# Shaping a Minibinder Against the Chaperone Tir

The target, the bacterial molecular chaperone Tir: MKRVFLSFKMEDKKQVDGIRLLSWNENVGLEFYDESVRVAYKSENAPYIRGRIKEKISRASVTVGFLGVNTAQSEWVDWELSTSLSLGKTLILMGLPNGPGTLILPPSVRGKEWWLWNMNLLQQLIEQAP

The starting design, a 90-residue minibinder: QKYKFIYESPYGEIYYFDTEEEAAQYAAEDLGGAFESALDFMGNLSDEEFEEEAEKLVKLYEKFLRENGVSEKEIEKKLKKFREKIKRYR

The predicted pose of the binder on its target:
Amino acid sequence: MKRVFLSFKMEDKKQVDGIRLLSWNENVGLEFYDESVRVAYKSENAPYIRGRIKEKISRASVTVGFLGVNTAQSEWVDWELSTSLSLGKTLILMGLPNGPGTLILPPSVRGKEWWLWNMNLLQQLIEQAP
Amino acid sequence: QKYKFIYESPYGEIYYFDTEEEAAQYAAEDLGGAFESALDFMGNLSDEEFEEEAEKLVKLYEKFLRENGVSEKEIEKKLKKFREKIKRYR
């Protein structure tokens, strides 16, 4: 069973939450990270929050970056993806449902492979991760 | 420091609020967005698969709304809207 960290821009949260609600991990036995806290609206203590997020990433085997039209502009997503790479986590980059066929990637992952939305492929990629 | 009221999302995210009303209002909005988005992504399911999954979502939506202090009146309103959206996908 793989622990998965989800990285996404807050404006895309509703779409990501919809994906979370679907039974996409029934065949993979995924365990979502349950310790989201304090994120409510106005967390301004960036070093503290980054420390907590790094702990979550460290416990995950896989980071999935969900890519929306504005994700490349998010310093938070870029930091989460960069941190995942530095910690040696498998990184999967996937566009959100109904998204455009081309996207700009965050700087830290520019040039890396990414996929159009496909739930079965996402499950396969998570399962195949070390 | 002590937080008085919480909202816990279906995925285990926990949010803290000063009042029960704030927690319930946030829960209603957050859950509504999540459940409506899930429907938008079910377009590739067969009619039988869609019916089965949609019914699971209705039950789960009602459960989370109630557990998070959303009033029965508001629950009824949100479920009616959700079922109407389900019908549009059939």

The site centers on a helical stretch of the target, where charged Lys13, Asp17 and Arg20 lie beside Gly18 and nonpolar Leu21 and Leu22. The binder meets it with its first helix, its second strand and the loop before that strand.

All structures here are models, and every verdict on binding is computed from them rather than measured. Each step modifies the template, the best design so far.

## Step 1

What do E53D and L57N do in the binder's second helix?

Predicted binding is essentially unchanged, so the template stays. Asp53 gains hydrogen bonds to target Asn25 and Asn27, while Asn57 loses leucine's faint contact with target Leu21. Packing against target Leu22 also slips, perhaps offsetting the new bonds.

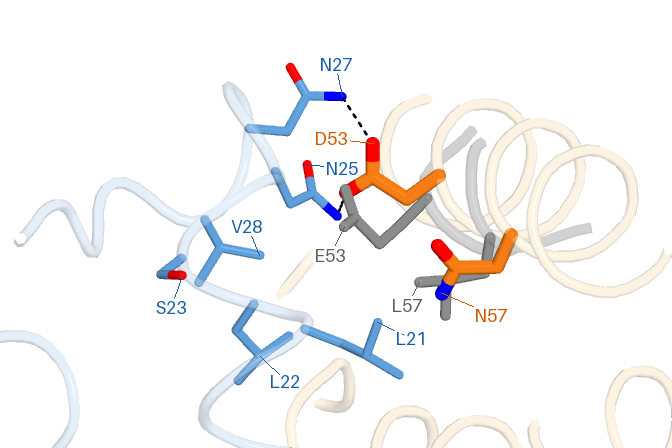
E53D and L57N near target Leu21, Asn25 and Asn27, with old side chains gray, new ones orange and target residues blue. The close-ups each come from a single predicted structure, whose polar contacts are dashed; the text counts only contacts that most of the models share.

## Step 2

What about Y11F in the loop and E13D in the second strand?

The predicted effect is strongly positive, and both enter the template. Phe11 gives up tyrosine's hydrogen bond to the backbone of target Asp17 but extends its packing to target Trp24. The shorter Asp13 keeps its salt bridge to target Arg20, loses the one to Lys13, and hydrogen-bonds to the backbone of Arg38. Binder Ile14 now pairs backbone to backbone with that same arginine. Better ring packing and strand pairing may both contribute.

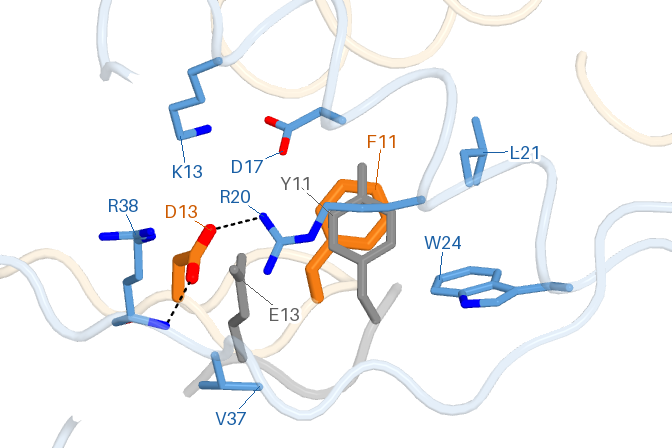
Y11F and E13D with target Asp17, Arg20, Trp24 and Arg38.

## Step 3

How do A38G in the first helix and K56R in the second fare?

They rank lower and are dropped. Ala38 packs against target Gly18, Leu21 and Leu22, whereas glycine only grazes the surface and generally makes helices less stable. Arg56, like the lysine before it, hardly reaches the target, so the missing methyl group is the likelier cause.

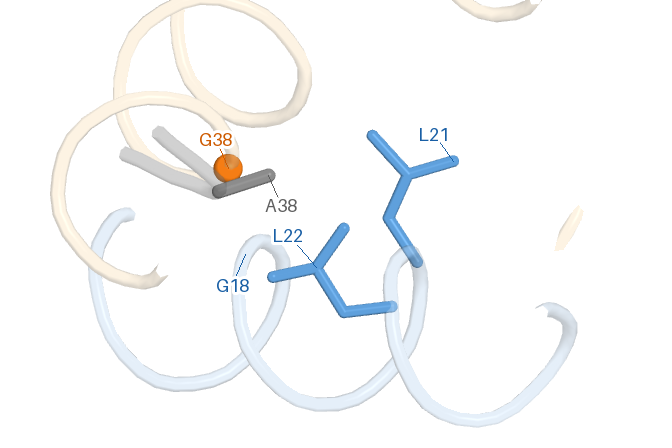
A38G opposite target Gly18, Leu21 and Leu22.

## Step 4

What follows from F11Y together with F64K in the second helix?

The variant underperforms in silico and is set aside. Tyr11 gains a backbone hydrogen bond to target Arg20, but neither it nor Lys64 keeps phenylalanine's packing on target Trp24. Binder Pro10 lets go too, suggesting that uncovering this broad ring is costly.

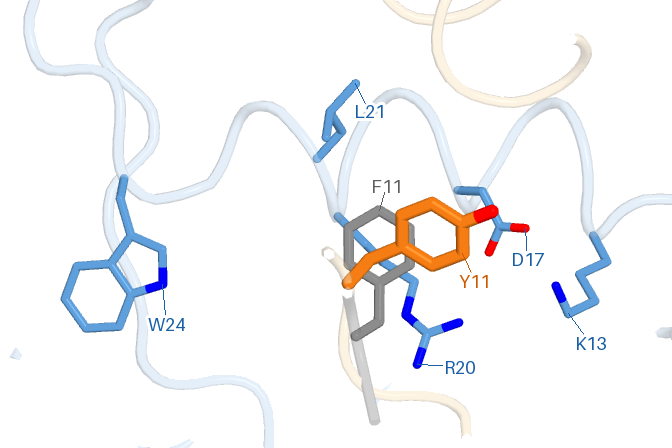
F11Y among target Asp17, Arg20, Leu21 and Trp24.

## Step 5

Suppose P10R, Y15F and A38K arrive together?

Predicted binding is sharply reduced, and the template stands. No reliable pose emerges, so we can only reason from the old contacts. Pro10 rests on target Trp24 and Ala38 on the target's leucines, both awkward places for long, charged side chains. Tyr15 only brushes target Lys13.

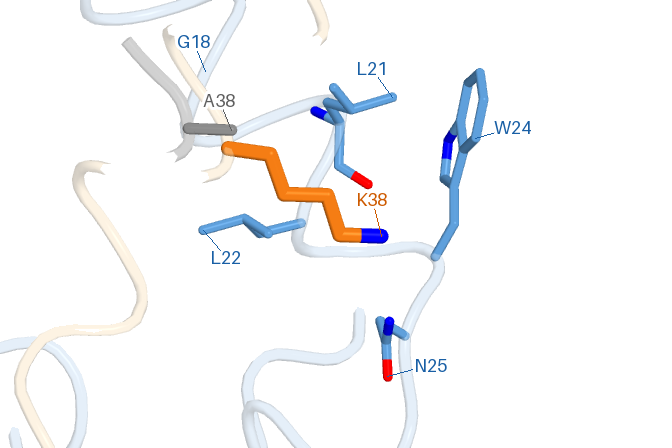
A38K, laid onto the earlier design's pose, near target Gly18, Leu21 and Leu22.

## Step 6

How does the first helix respond to A34D and F41L?

The pair ranks far lower and is discarded. Asp34 forms a salt bridge with target Lys13, but also puts a negative charge against target Asp17, where alanine was neutral. Leu41 keeps much of phenylalanine's packing while losing target Gln15 and Met119. Repulsion, lost contact or both could be responsible.

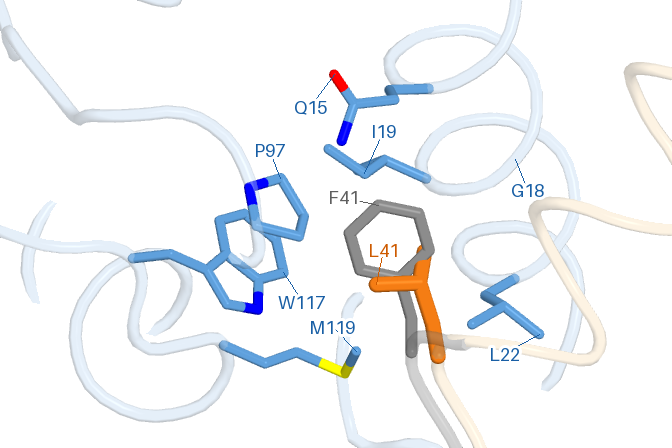
F41L with target Gln15, Ile19, Leu22, Pro97 and Met119.

## Step 7

And F11Y combined with S37L in the first helix?

The predicted effect is strongly negative, so neither is kept. The complex cannot be modeled with confidence. Ser37 hydrogen-bonds to the backbone of target Lys14, which a bulkier leucine side chain cannot do. Since Tyr11 allowed a pose in step 4, Leu37 draws more suspicion.

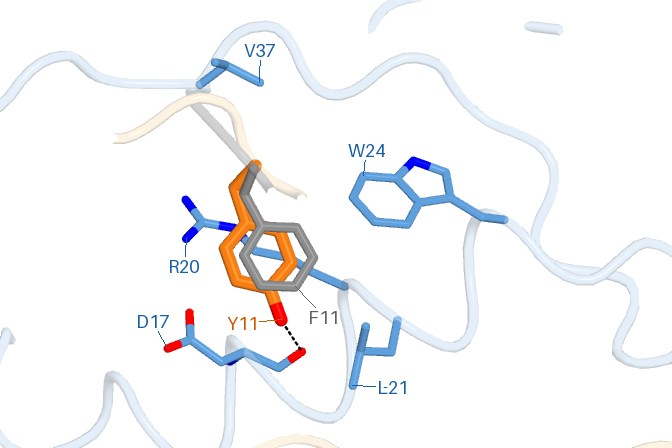
F11Y beside target Asp17, Arg20, Leu21 and Trp24.

## Step 8

What happens with P10L and G12Q, on either side of binder Phe11?

This variant ranks far below the template, which remains. Its placement is uncertain. In the template, Pro10 lies on target Trp24 and Gly12 skims target Val37 and Arg38. Proline's rigidity and glycine's freedom to bend may shape the turn that presents Phe11.

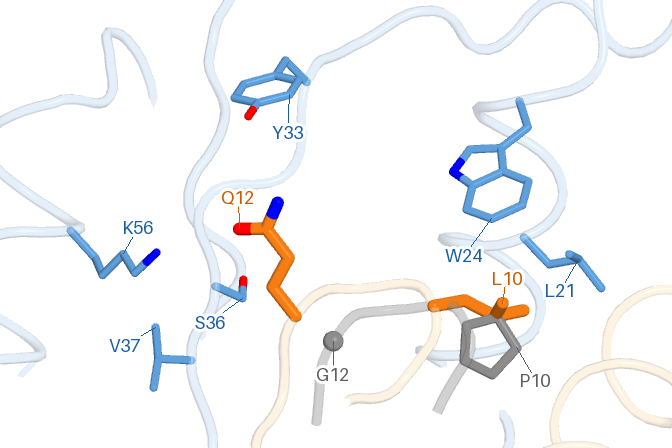
P10L and G12Q near target Leu21, Trp24 and Val37.

## Step 9

Where do I14K, F41L and E53F, spread over the strand and two helices, take us?

Predicted binding is improved, and all three carry forward. Binder Lys14 still packs on target Val39 and extends the backbone pairing from target Arg38 to Ala40. Phe53 trades a hydrogen bond to target Asn25 for packing across Leu22, Asn25 and Val28. Leu41 again touches less than phenylalanine did, but its presence here points toward Asp34 as the main trouble in step 6.

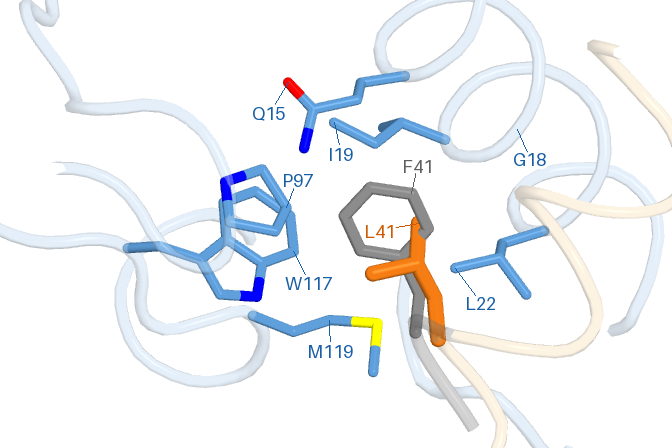
F41L facing target Gly18, Ile19, Leu22 and Pro97.

## Step 10

What comes of N44Y, in the loop after the first helix, and L60V in the second helix?

The design underperforms in silico, and we keep the template. Tyr44 gains a hydrogen bond to target Asn98, and the smaller Val60 still touches target Trp24. However, binder Lys14 loses its backbone bond to target Ala40, so the new contact may come at the expense of strand pairing.

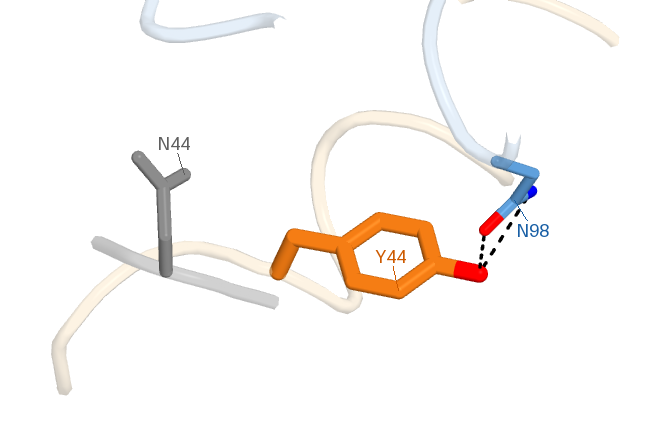
N44Y beside target Asn98, with the old binder laid onto the new pose.

## Step 11

How do two loop tryptophans, F11W and D18W, compare?

They rank lower and go no further. Trp11 retains phenylalanine's partners and adds a hydrogen bond to target Asp17. Trp18 finds no lasting partner, where aspartate had grazed target Lys42, and binder Tyr3 also loses that lysine. These contacts do not clearly explain the decline.

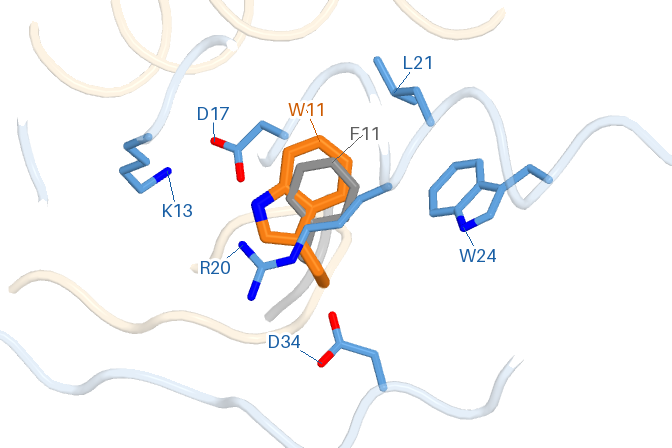
F11W against target Asp17, Arg20, Leu21 and Trp24.

## Step 12

What of E52Q and F64Y in the second helix?

This pair outperforms the template in silico and replaces it. Gln52 removes a charge but, like glutamate, only brushes target Asn27. Tyr64 stays aromatic, though it touches target Trp24 more lightly than phenylalanine did. The contacts leave this gain unexplained.

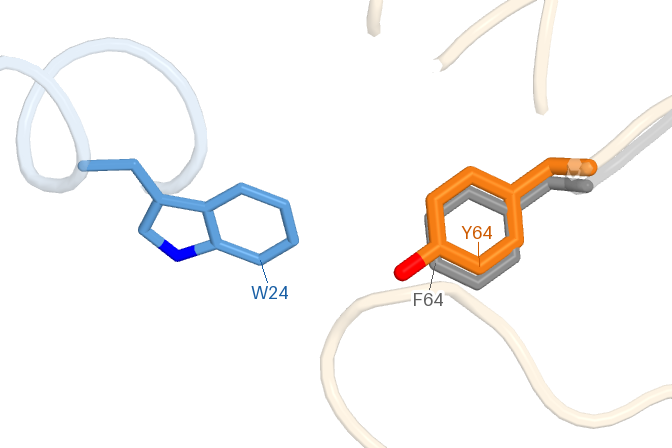
F64Y next to target Trp24.

## Step 13

Now take F11R and A38Q: what is their effect?

Predicted binding is greatly reduced, and both are rejected. No dependable pose is found. Arginine would replace the ring lying on target Leu21 and Trp24 and bring positive charge near target Arg20. Glutamine may be too large for Ala38's close fit against target Gly18.

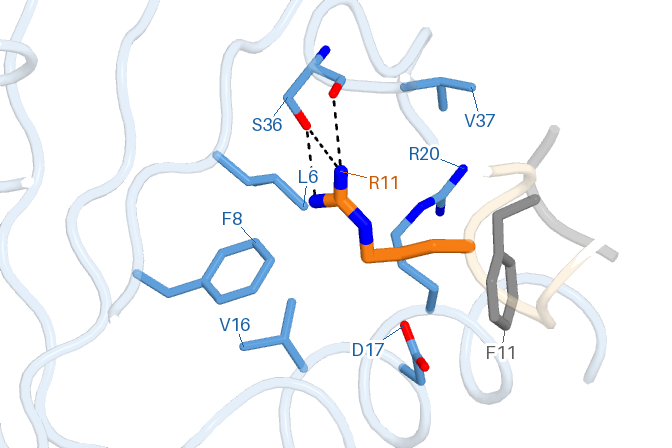
F11R with target Asp17, Arg20 and Val37.

## Step 14

What do S9T in the first strand and A34V in the first helix bring?

The predicted effect is positive, giving a new template. Thr9 just reaches target Lys13, and Val34 packs on target Asp17 as alanine did. Binder Tyr15 and Leu57 also settle onto target Lys13 and Leu21, respectively. Valine may add useful bulk without the repulsion that aspartate brought in step 6.

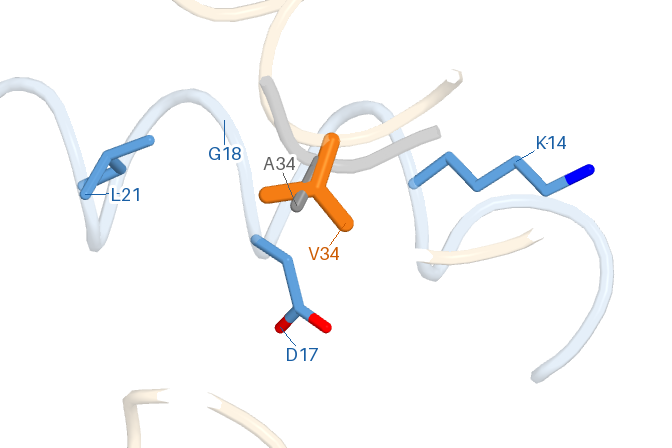
A34V near target Lys14, Asp17, Gly18 and Leu21.

## Step 15

What if D13I and K14D in the second strand join D30N in the first helix?

The trio ranks far lower and is abandoned. With no trustworthy pose, the explanation is tentative. Ile13 and Asn30 cannot keep the salt bridges to target Arg20 and Lys13, respectively. Asp14, a poor strand former, may also disturb the pairing with target Arg38 and Ala40.

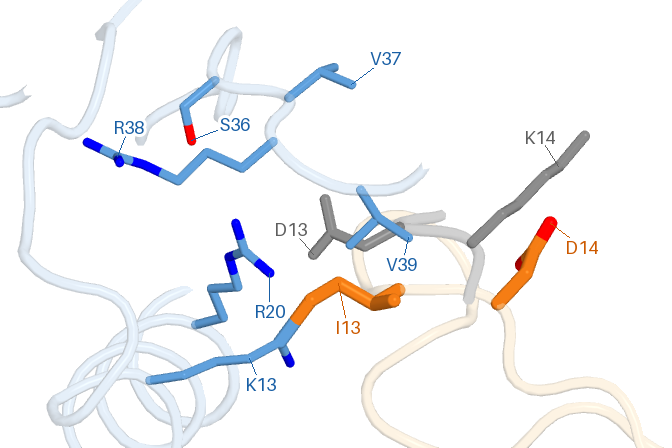
D13I and K14D near target Arg20, Arg38 and Val39.

## Step 16

How do F11N and Y64I play out?

They underperform badly in silico, leaving the template in place. Asn11 hydrogen-bonds to the backbone of target Asp17 and Leu21, but neither it nor Ile64 packs on target Trp24. The pose shifts, and the bonds to the target's strand at Arg38 and Ala40 disappear. The new polar contacts apparently cannot replace the two rings.

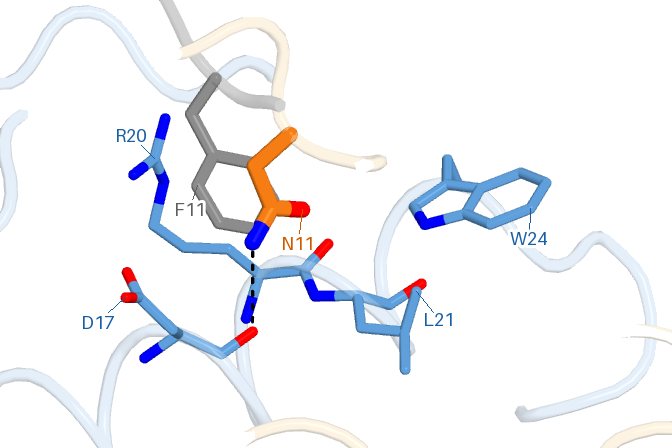
F11N with target Asp17, Arg20, Leu21 and Trp24.

## What this target wants

The overall best design comes from step 14 and ranks far above the start, with a confidently predicted interface. It carries S9T, Y11F, E13D, I14K, A34V, F41L, E52Q, E53F and F64Y.

Its sequence is: QKYKFIYETPFGDKYYFDTEEEAAQYAAEDLGGVFESALDLMGNLSDEEFEQFAEKLVKLYEKYLRENGVSEKEIEKKLKKFREKIKRYR

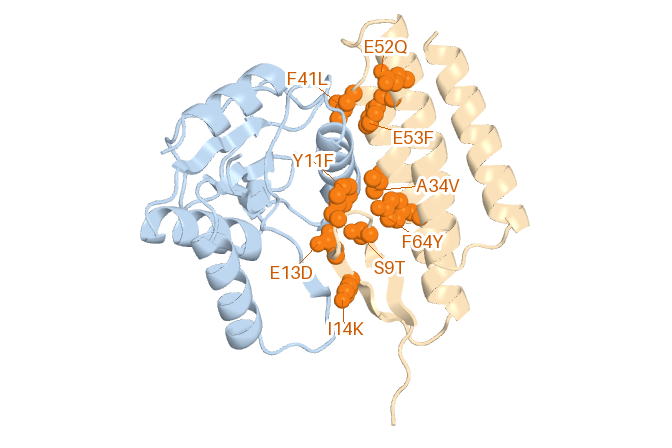
The final complex, with the target pale blue, the binder pale orange and side chains that differ from the start as orange spheres.

Because substitutions came in groups, individual preferences are inferred. The predictions favor covering target Leu21 and Trp24, with binder Phe11 on both, and Pro10, Leu60 and an aromatic residue at 64 around the tryptophan. They favor backbone pairing between binder position 14 and target Arg38 and Ala40, supported by salt bridges from binder Asp13 to target Arg20 and binder Asp30 to target Lys13.

Along the binder's first helix, they favor compact, uncharged side chains: valine at 34, serine at 37 and alanine at 38. Nonpolar residues at binder positions 41 and 53 cover target Leu22.

The predictions argue against a new negative charge at binder position 34, long side chains at 38, and replacing the turn's Pro10 and Gly12. They also discourage gaining hydrogen bonds at the cost of ring packing on target Trp24 or of the paired strands.